Interviewer: A phenylalanine on a loop, near two helical glutamates, stands out at this site on DNA-directed RNA polymerase subunit alpha from Planctomycetota.

The target sequence is: MATRVPLDRVQAESDDMKRRLEMSTAEIGLAVRTTNCLEERGVFTVHDLLHCTREDLLSISNFGEKTLEEVFKALENVGFYRPGYKPVPAVEGGPPMVRRAK

The starting minibinder, 70 residues long, is: HSNKELERKLEELFKETFEIKKKLSSIINELIEIAGEDSEGLKELHRFVFIAMSNILRIIYKLIKKVRSQ

A model of the two together, with the target as the first chain:
């Protein structure tokens, strides 16, 4: 019974998630230098990037807090938010970014 | 074990390709600086070249991973 429910929507959402995870770090709006730093460490996709810890990224030469914030911003633009971040709801189901005061 | 030498060759190729990417990007940026206000086409070319080189590096890296898993 439950297994006979149409899975079209679940499959489409899973496929969309896979597509976003496979996006290249070169294509998500990072600076040239930031992208080069990541690629030098073998970080080529959003999936790779999401498996890096904050400490992993900060250990990269020439990769400081400002660069880290750039990475987090780029990830948010493709739908991946920092752990513990709770966006303020702005529209039905939409993922709002910063608080309205910004 | 017969794949260790192939892994080493691919790692060397990755490094060499990465240096070419950096050098090419640097040269295009110098051309953009020289062109000044007429640099829009060069900036667009730089973007296409940068992404193309990144894709080549990604392919080489996938090959390294495949060899390591054998």
């Amino acid at each position: 019974m439950a297994t006979r429910v149409p899975l079209d929507r679940v499959q489409a959402e899973s496929d969309d998630m896979k597509r976003r995870l496979e996006m290249s770090t070169a294509e998500i709006g990072l600076a040239v230098r930031t992208t080069n730093c990541l690629e030098e460490r073998g970080v080529f996709t959003v999936h790779d990037l999401l498996h890096c810890t904050r400490e992993d990224l900060l250990s990269i030469s020439n990769f400081g807090e400002k660069t880290l914030e750039e990475v987090f911003k780029a990830l948010e633009n493709v739908g991946f938010y920092r752990p513990g971040y709770k966006p303020v709801p702005a529209v039905e189901g939409g993922p709002p970014m910063v608080r309205r005061a910004k | 074990h017969s794949n260790k030498e192939l892994e080493r060759k691919l790692e060397e190729l990755f490094k060499e390709t990465f240096e070419i990417k950096k050098k090419l990007s640097s040269i295009i940026n110098e051309l953009i600086e020289i062109a000044g206000e007429d640099s829009e086409g060069l900036k667009e070319l730089h973007r296409f070249v940068f992404i193309a080189m990144s894709n080549i590096l990604r392919i080489i890296y996938k090959l390294i991973k495949k060899v390591r898993s054998q």

How do they meet?

Designer: All structures and outcomes here are a model's predictions, plausible but unconfirmed by measurement. That phenylalanine, target F44, is surrounded by F14 from binder helix 1 and L57, R58 and Y61 from helix 2. Target E39 meets binder K21 and S54, while binder F18 and F50 lie against the helix carrying it. Each candidate is compared with the reference, the best design so far.

Interviewer: What do F18R, K21T and S54W do together?

Designer: The candidate ranks far worse, with no reliable placement on the target. In the reference, F18 covers target N36, E39 and E40, while K21 and S54 make polar bonds to E39. Disturbing that cluster is the likely cause, but no single mutation can be blamed.

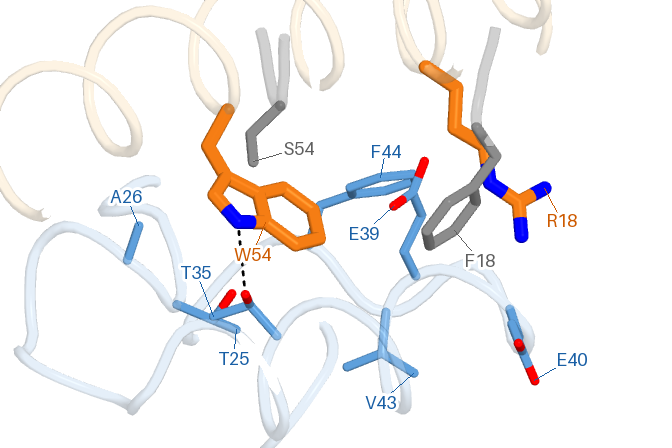
S54W and F18R near target E39, E40 and F44, with old side chains gray, new ones orange and target residues blue. Only one of the repeated predictions is pictured each time, with dashes for its possible hydrogen bonds; the text goes by what most predictions agree on, which may be fewer bonds.

Interviewer: And K21W alone?

Designer: Computed binding goes down sharply. The lysine forms a salt bridge with target E39 and a hydrogen bond to N36. Tryptophan is bulky and uncharged, which may explain why no convincing complex emerges.

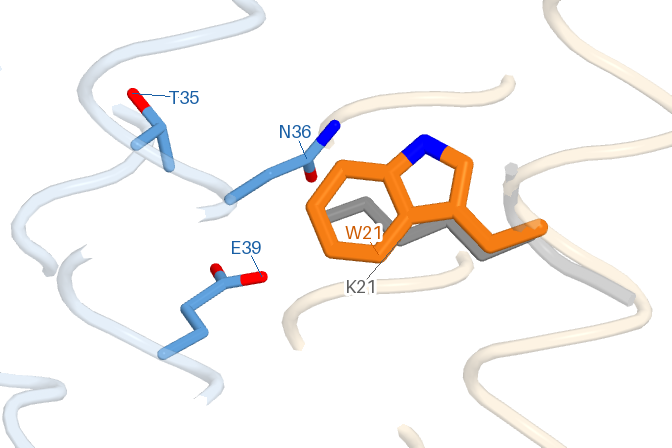
K21W, overlaid on the reference pose, beside target T35, N36 and E39.

Interviewer: What about S54Q, on helix 2?

Designer: It is predicted to be strongly deleterious, leaving the binder's position uncertain. Serine hydrogen-bonds to target E39. Glutamine can donate such bonds too, but is probably too long for this spot.

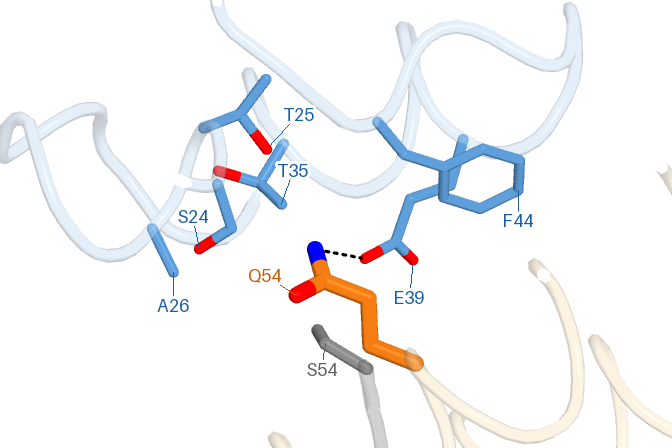
S54Q with target T35, E39 and F44.

Interviewer: How does L57V fare?

Designer: It ranks better and becomes the reference. Both leucine and the smaller valine rest against target F44. Elsewhere, binder E19 comes close to target E40, a pairing of like charges, so the contacts don't explain the gain.

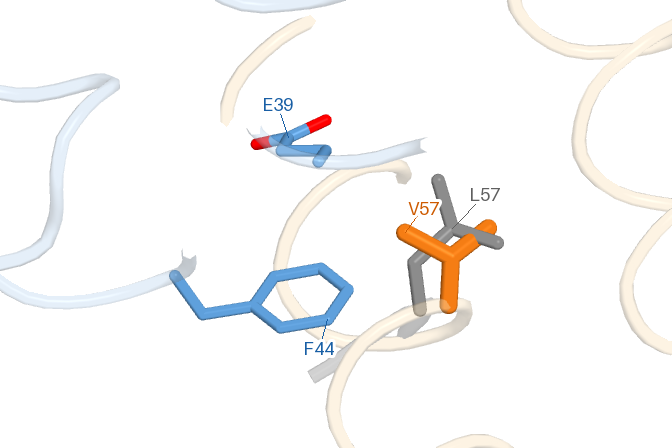
L57V beside target E39 and F44.

Interviewer: Suppose F14Y, F18R and R58M come together.

Designer: That ranks far worse, and no dependable pose is found. In the reference, F14 and R58 touch target F44, and both F14 and F18 lean on E40. Making those rings more polar or replacing them may spoil the packing, though the three effects can't be separated.

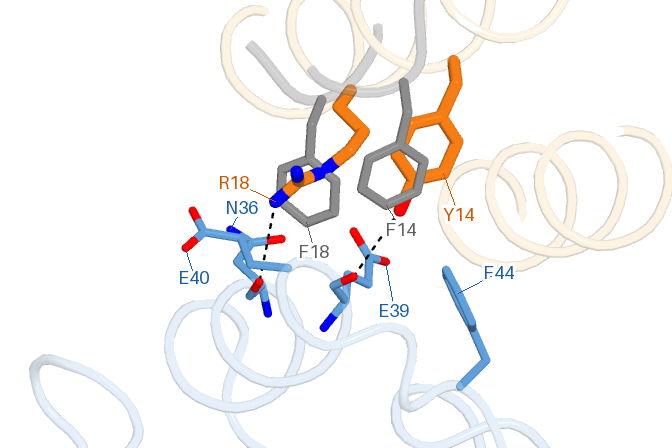
F18R and F14Y with target N36, E39, E40 and F44.

Interviewer: What happens with F14W?

Designer: Computed binding goes down. Tryptophan keeps the contact with target E40 but loses F44. Binder E19 also moves away from E40, yet that apparently doesn't make up for losing contact between the aromatic residues.

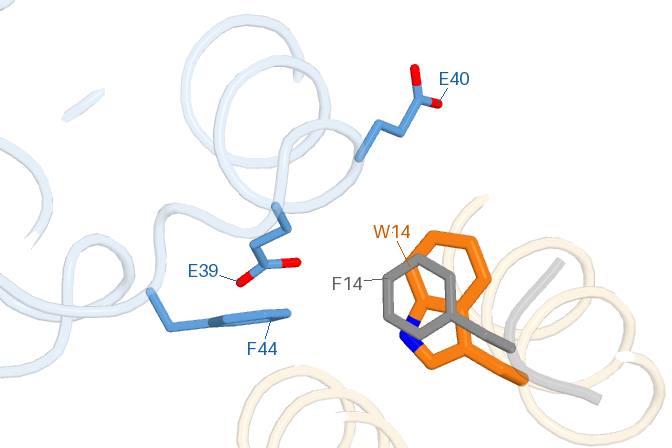
F14W near target E39, E40 and F44.

Interviewer: And K21Q?

Designer: It ranks far worse, with no clear binding mode. Glutamine could in principle hydrogen-bond to target N36, but cannot form a salt bridge with E39. That suggests lysine's charge matters, perhaps along with its reach.

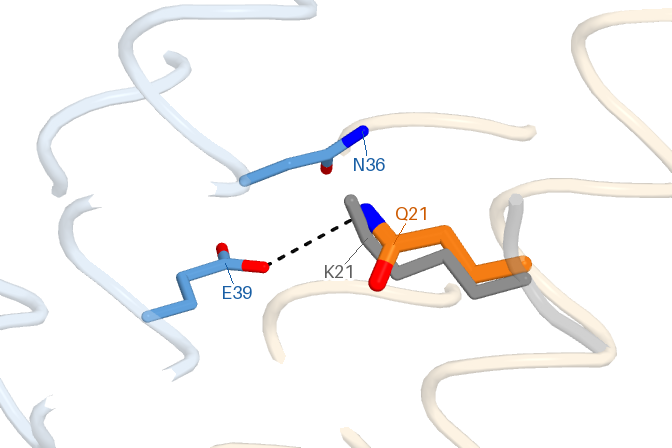
K21Q beside target N36 and E39.

Interviewer: How about R58H?

Designer: This mutation is predicted to be beneficial, and joins V57 in the reference. Histidine contacts target F44, as arginine does, and binder E19 no longer sits near target E40. A compact ring may suit F44 better, and reduced repulsion could also help.

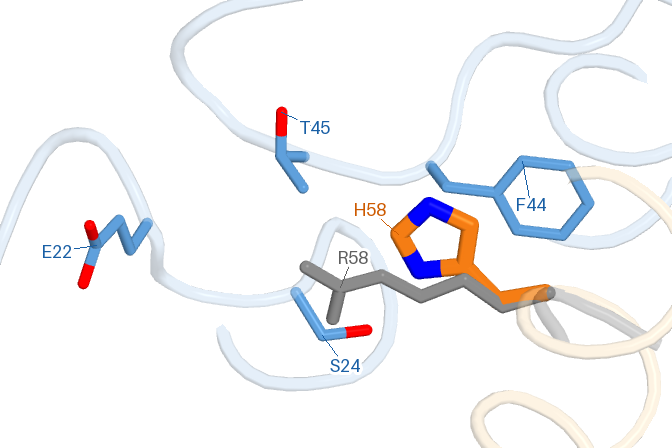
R58H with target S24, F44 and T45.

Interviewer: What comes of F14L, K21Y and F50L?

Designer: Computed binding falls steeply, and the binder can't be placed with confidence. The candidate gives up the ring against target F44, the charge paired with E39, and the ring over A26, V32 and T35. Given the earlier lysine mutations, losing K21 might be enough.

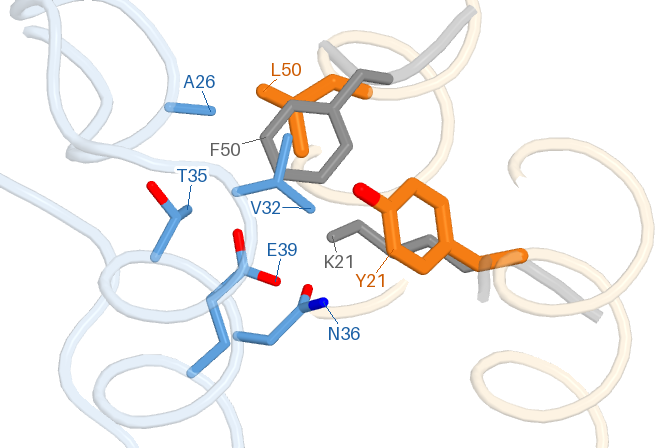
F50L and K21Y, overlaid on the reference pose, with target A26, V32, N36 and E39.

Interviewer: What does N29Q do?

Designer: It is predicted to be neutral, so the reference stays. Neither amide makes a lasting target contact from this part of helix 1, so the extra length presumably has little to affect.

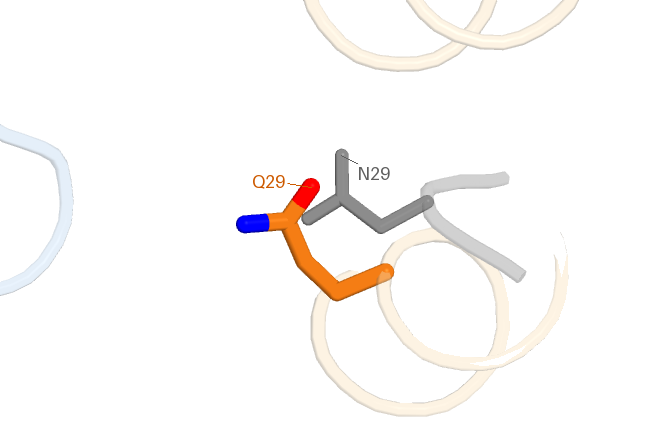
N29Q, with no target residue near enough to show.

Interviewer: Take K22I, F50I and Y61F.

Designer: Together they rank worse. K22's salt bridge to target E40 gives way to a glancing contact with N36. I50 keeps target V32 but loses A26 and T35, while F61 still lies against G42 and F44. The lost contacts point toward positions 22 and 50, without isolating either.

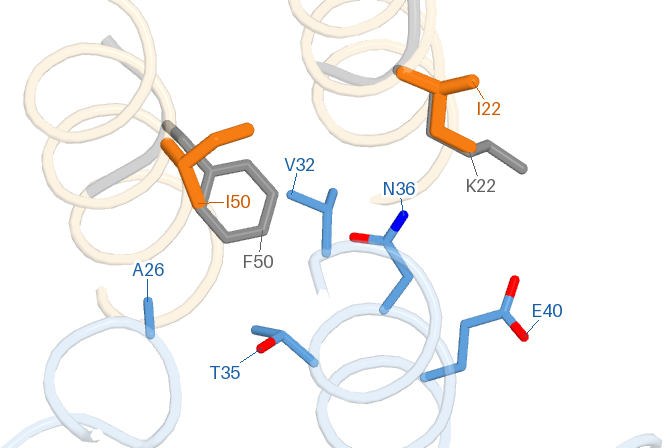
F50I and K22I with target A26, V32, T35, N36 and E40.

Interviewer: And K21Q with I51Y and V57I?

Designer: The combination is predicted to be highly deleterious and has no settled pose. In the reference, I51 touches target A26 and E27, and V57 touches F44. K21Q alone causes a similar drop, so this says little about the other two mutations.

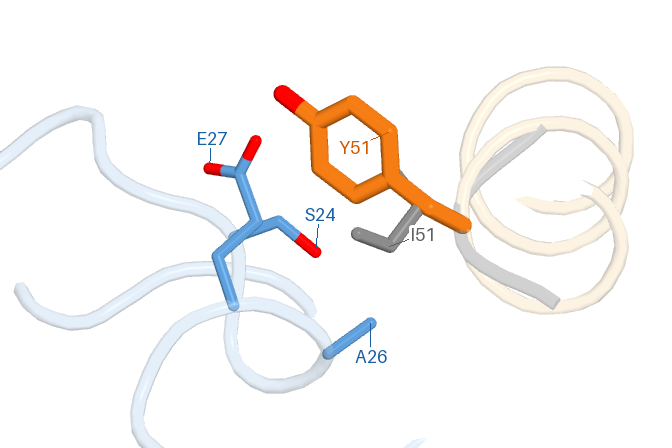
I51Y, overlaid on the reference pose, near target S24, A26 and E27.

Interviewer: What if V57L restores the leucine?

Designer: Computed binding is about unchanged, and valine stays. Either side chain meets target F44. Valine's earlier advantage doesn't show with H58 present, so it may depend on its neighbor.

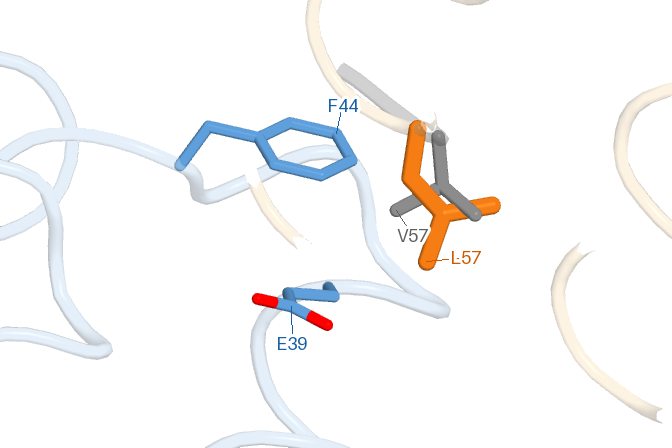
V57L next to target E39 and F44.

Interviewer: How do F18W, K22E and F50Y fare?

Designer: They rank far worse, yielding no trustworthy complex. K22E puts a negative charge where lysine pairs with target E40, inviting repulsion. The larger rings might also crowd the target helix around N36 and V32. Any of these could contribute.

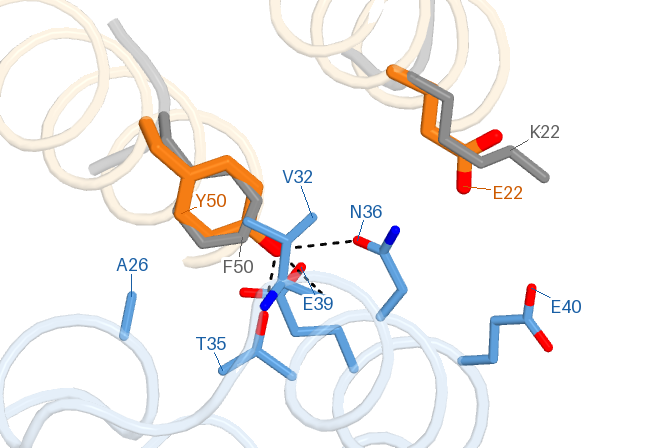
F50Y and K22E with target A26, V32, T35 and E40.

Interviewer: What about H58I?

Designer: Computed binding goes down a long way, and the pose becomes uncertain. Histidine and arginine both lie against target F44, and both have flat, polar groups. Branched, nonpolar isoleucine may lack the shape or polarity this position needs.

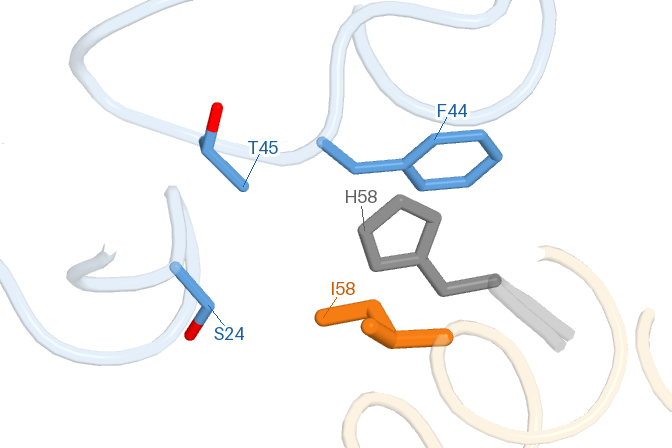
H58I near target S24, F44 and T45.

Interviewer: And K23S, S25L and V57L?

Designer: This candidate ranks better, and all three mutations enter the reference. L25 reaches target V32, where serine has no stable contact. Position 23 has no steady partner before or after, and position 57 stays against F44. Since V57L alone is neutral, the new hydrophobic contact is the likeliest explanation, though S25L isn't tested separately.

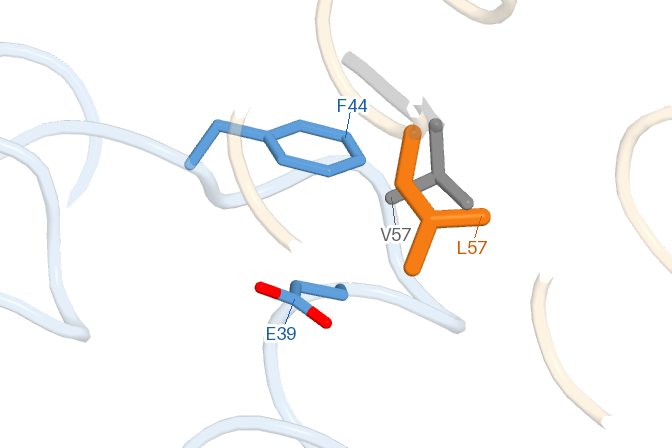
V57L with target E39 and F44.

Interviewer: What follows from K21H, L57M and Y61F?

Designer: It ranks far worse, without a credible docked arrangement. Histidine is shorter than lysine and mostly uncharged, so it probably can't maintain the bridge to target E39. Changing L57 and Y61, both against target F44, may add to the loss.

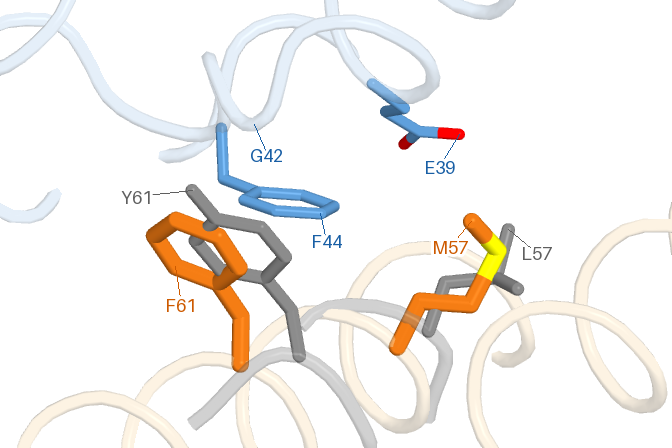
Y61F and L57M near target E39, G42 and F44.

Interviewer: And F50E?

Designer: That is predicted to be deleterious. Glutamate still touches target A26 and V32 but loses T35, and binder I51 loses its contact with A26. A charged group seems a poor substitute for a broad ring on this largely nonpolar patch.

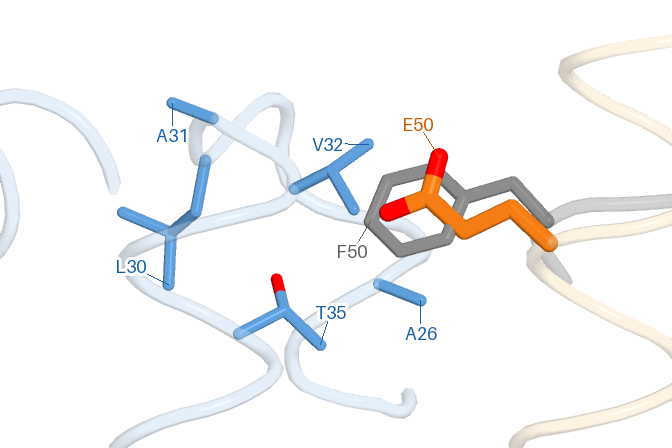
F50E with target A26, V32 and T35.

Interviewer: Which design comes out best overall?

Designer: The one carrying K23S, S25L and R58H, with position 57 back at leucine. It ranks far better than the start, and its interface is confidently predicted.

Its sequence is: HSNKELERKLEELFKETFEIKKSLLSIINELIEIAGEDSEGLKELHRFVFIAMSNILHIIYKLIKKVRSQ

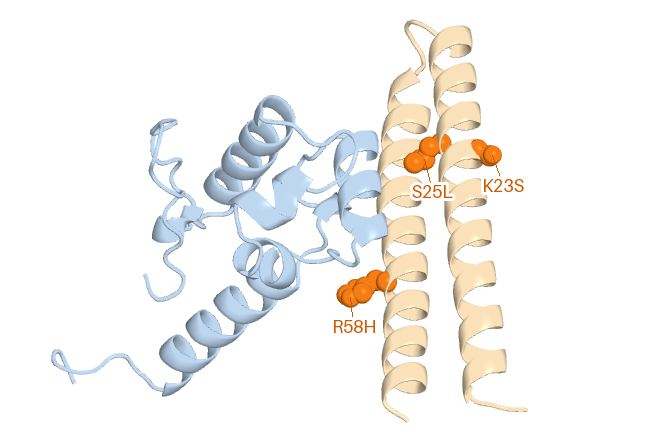
The whole final complex, with the target pale blue, the binder pale orange and side chains that differ from the start as orange spheres.

Interviewer: So what does this target want from a binder?

Designer: The predictions favor a polar center with packing on either side. At the center, binder K21 pairs with target E39 and bonds to N36, small S54 also bonds to E39, and F18 lies across that stretch of helix. Around target F44, they favor F14, leucine or valine at 57, histidine at 58 and the ring of Y61. On the other side, F50 covers target A26, V32 and T35, I51 meets A26 and E27, and L25 probably helps at V32. The case for F18, I51 and Y61 is less firm, since none is mutated alone.

The predictions argue most clearly against replacing K21, lengthening S54 to glutamine or putting isoleucine at 58. They also disfavor tryptophan at 14 and glutamate at 50, and, more tentatively, an acidic side chain facing target E40.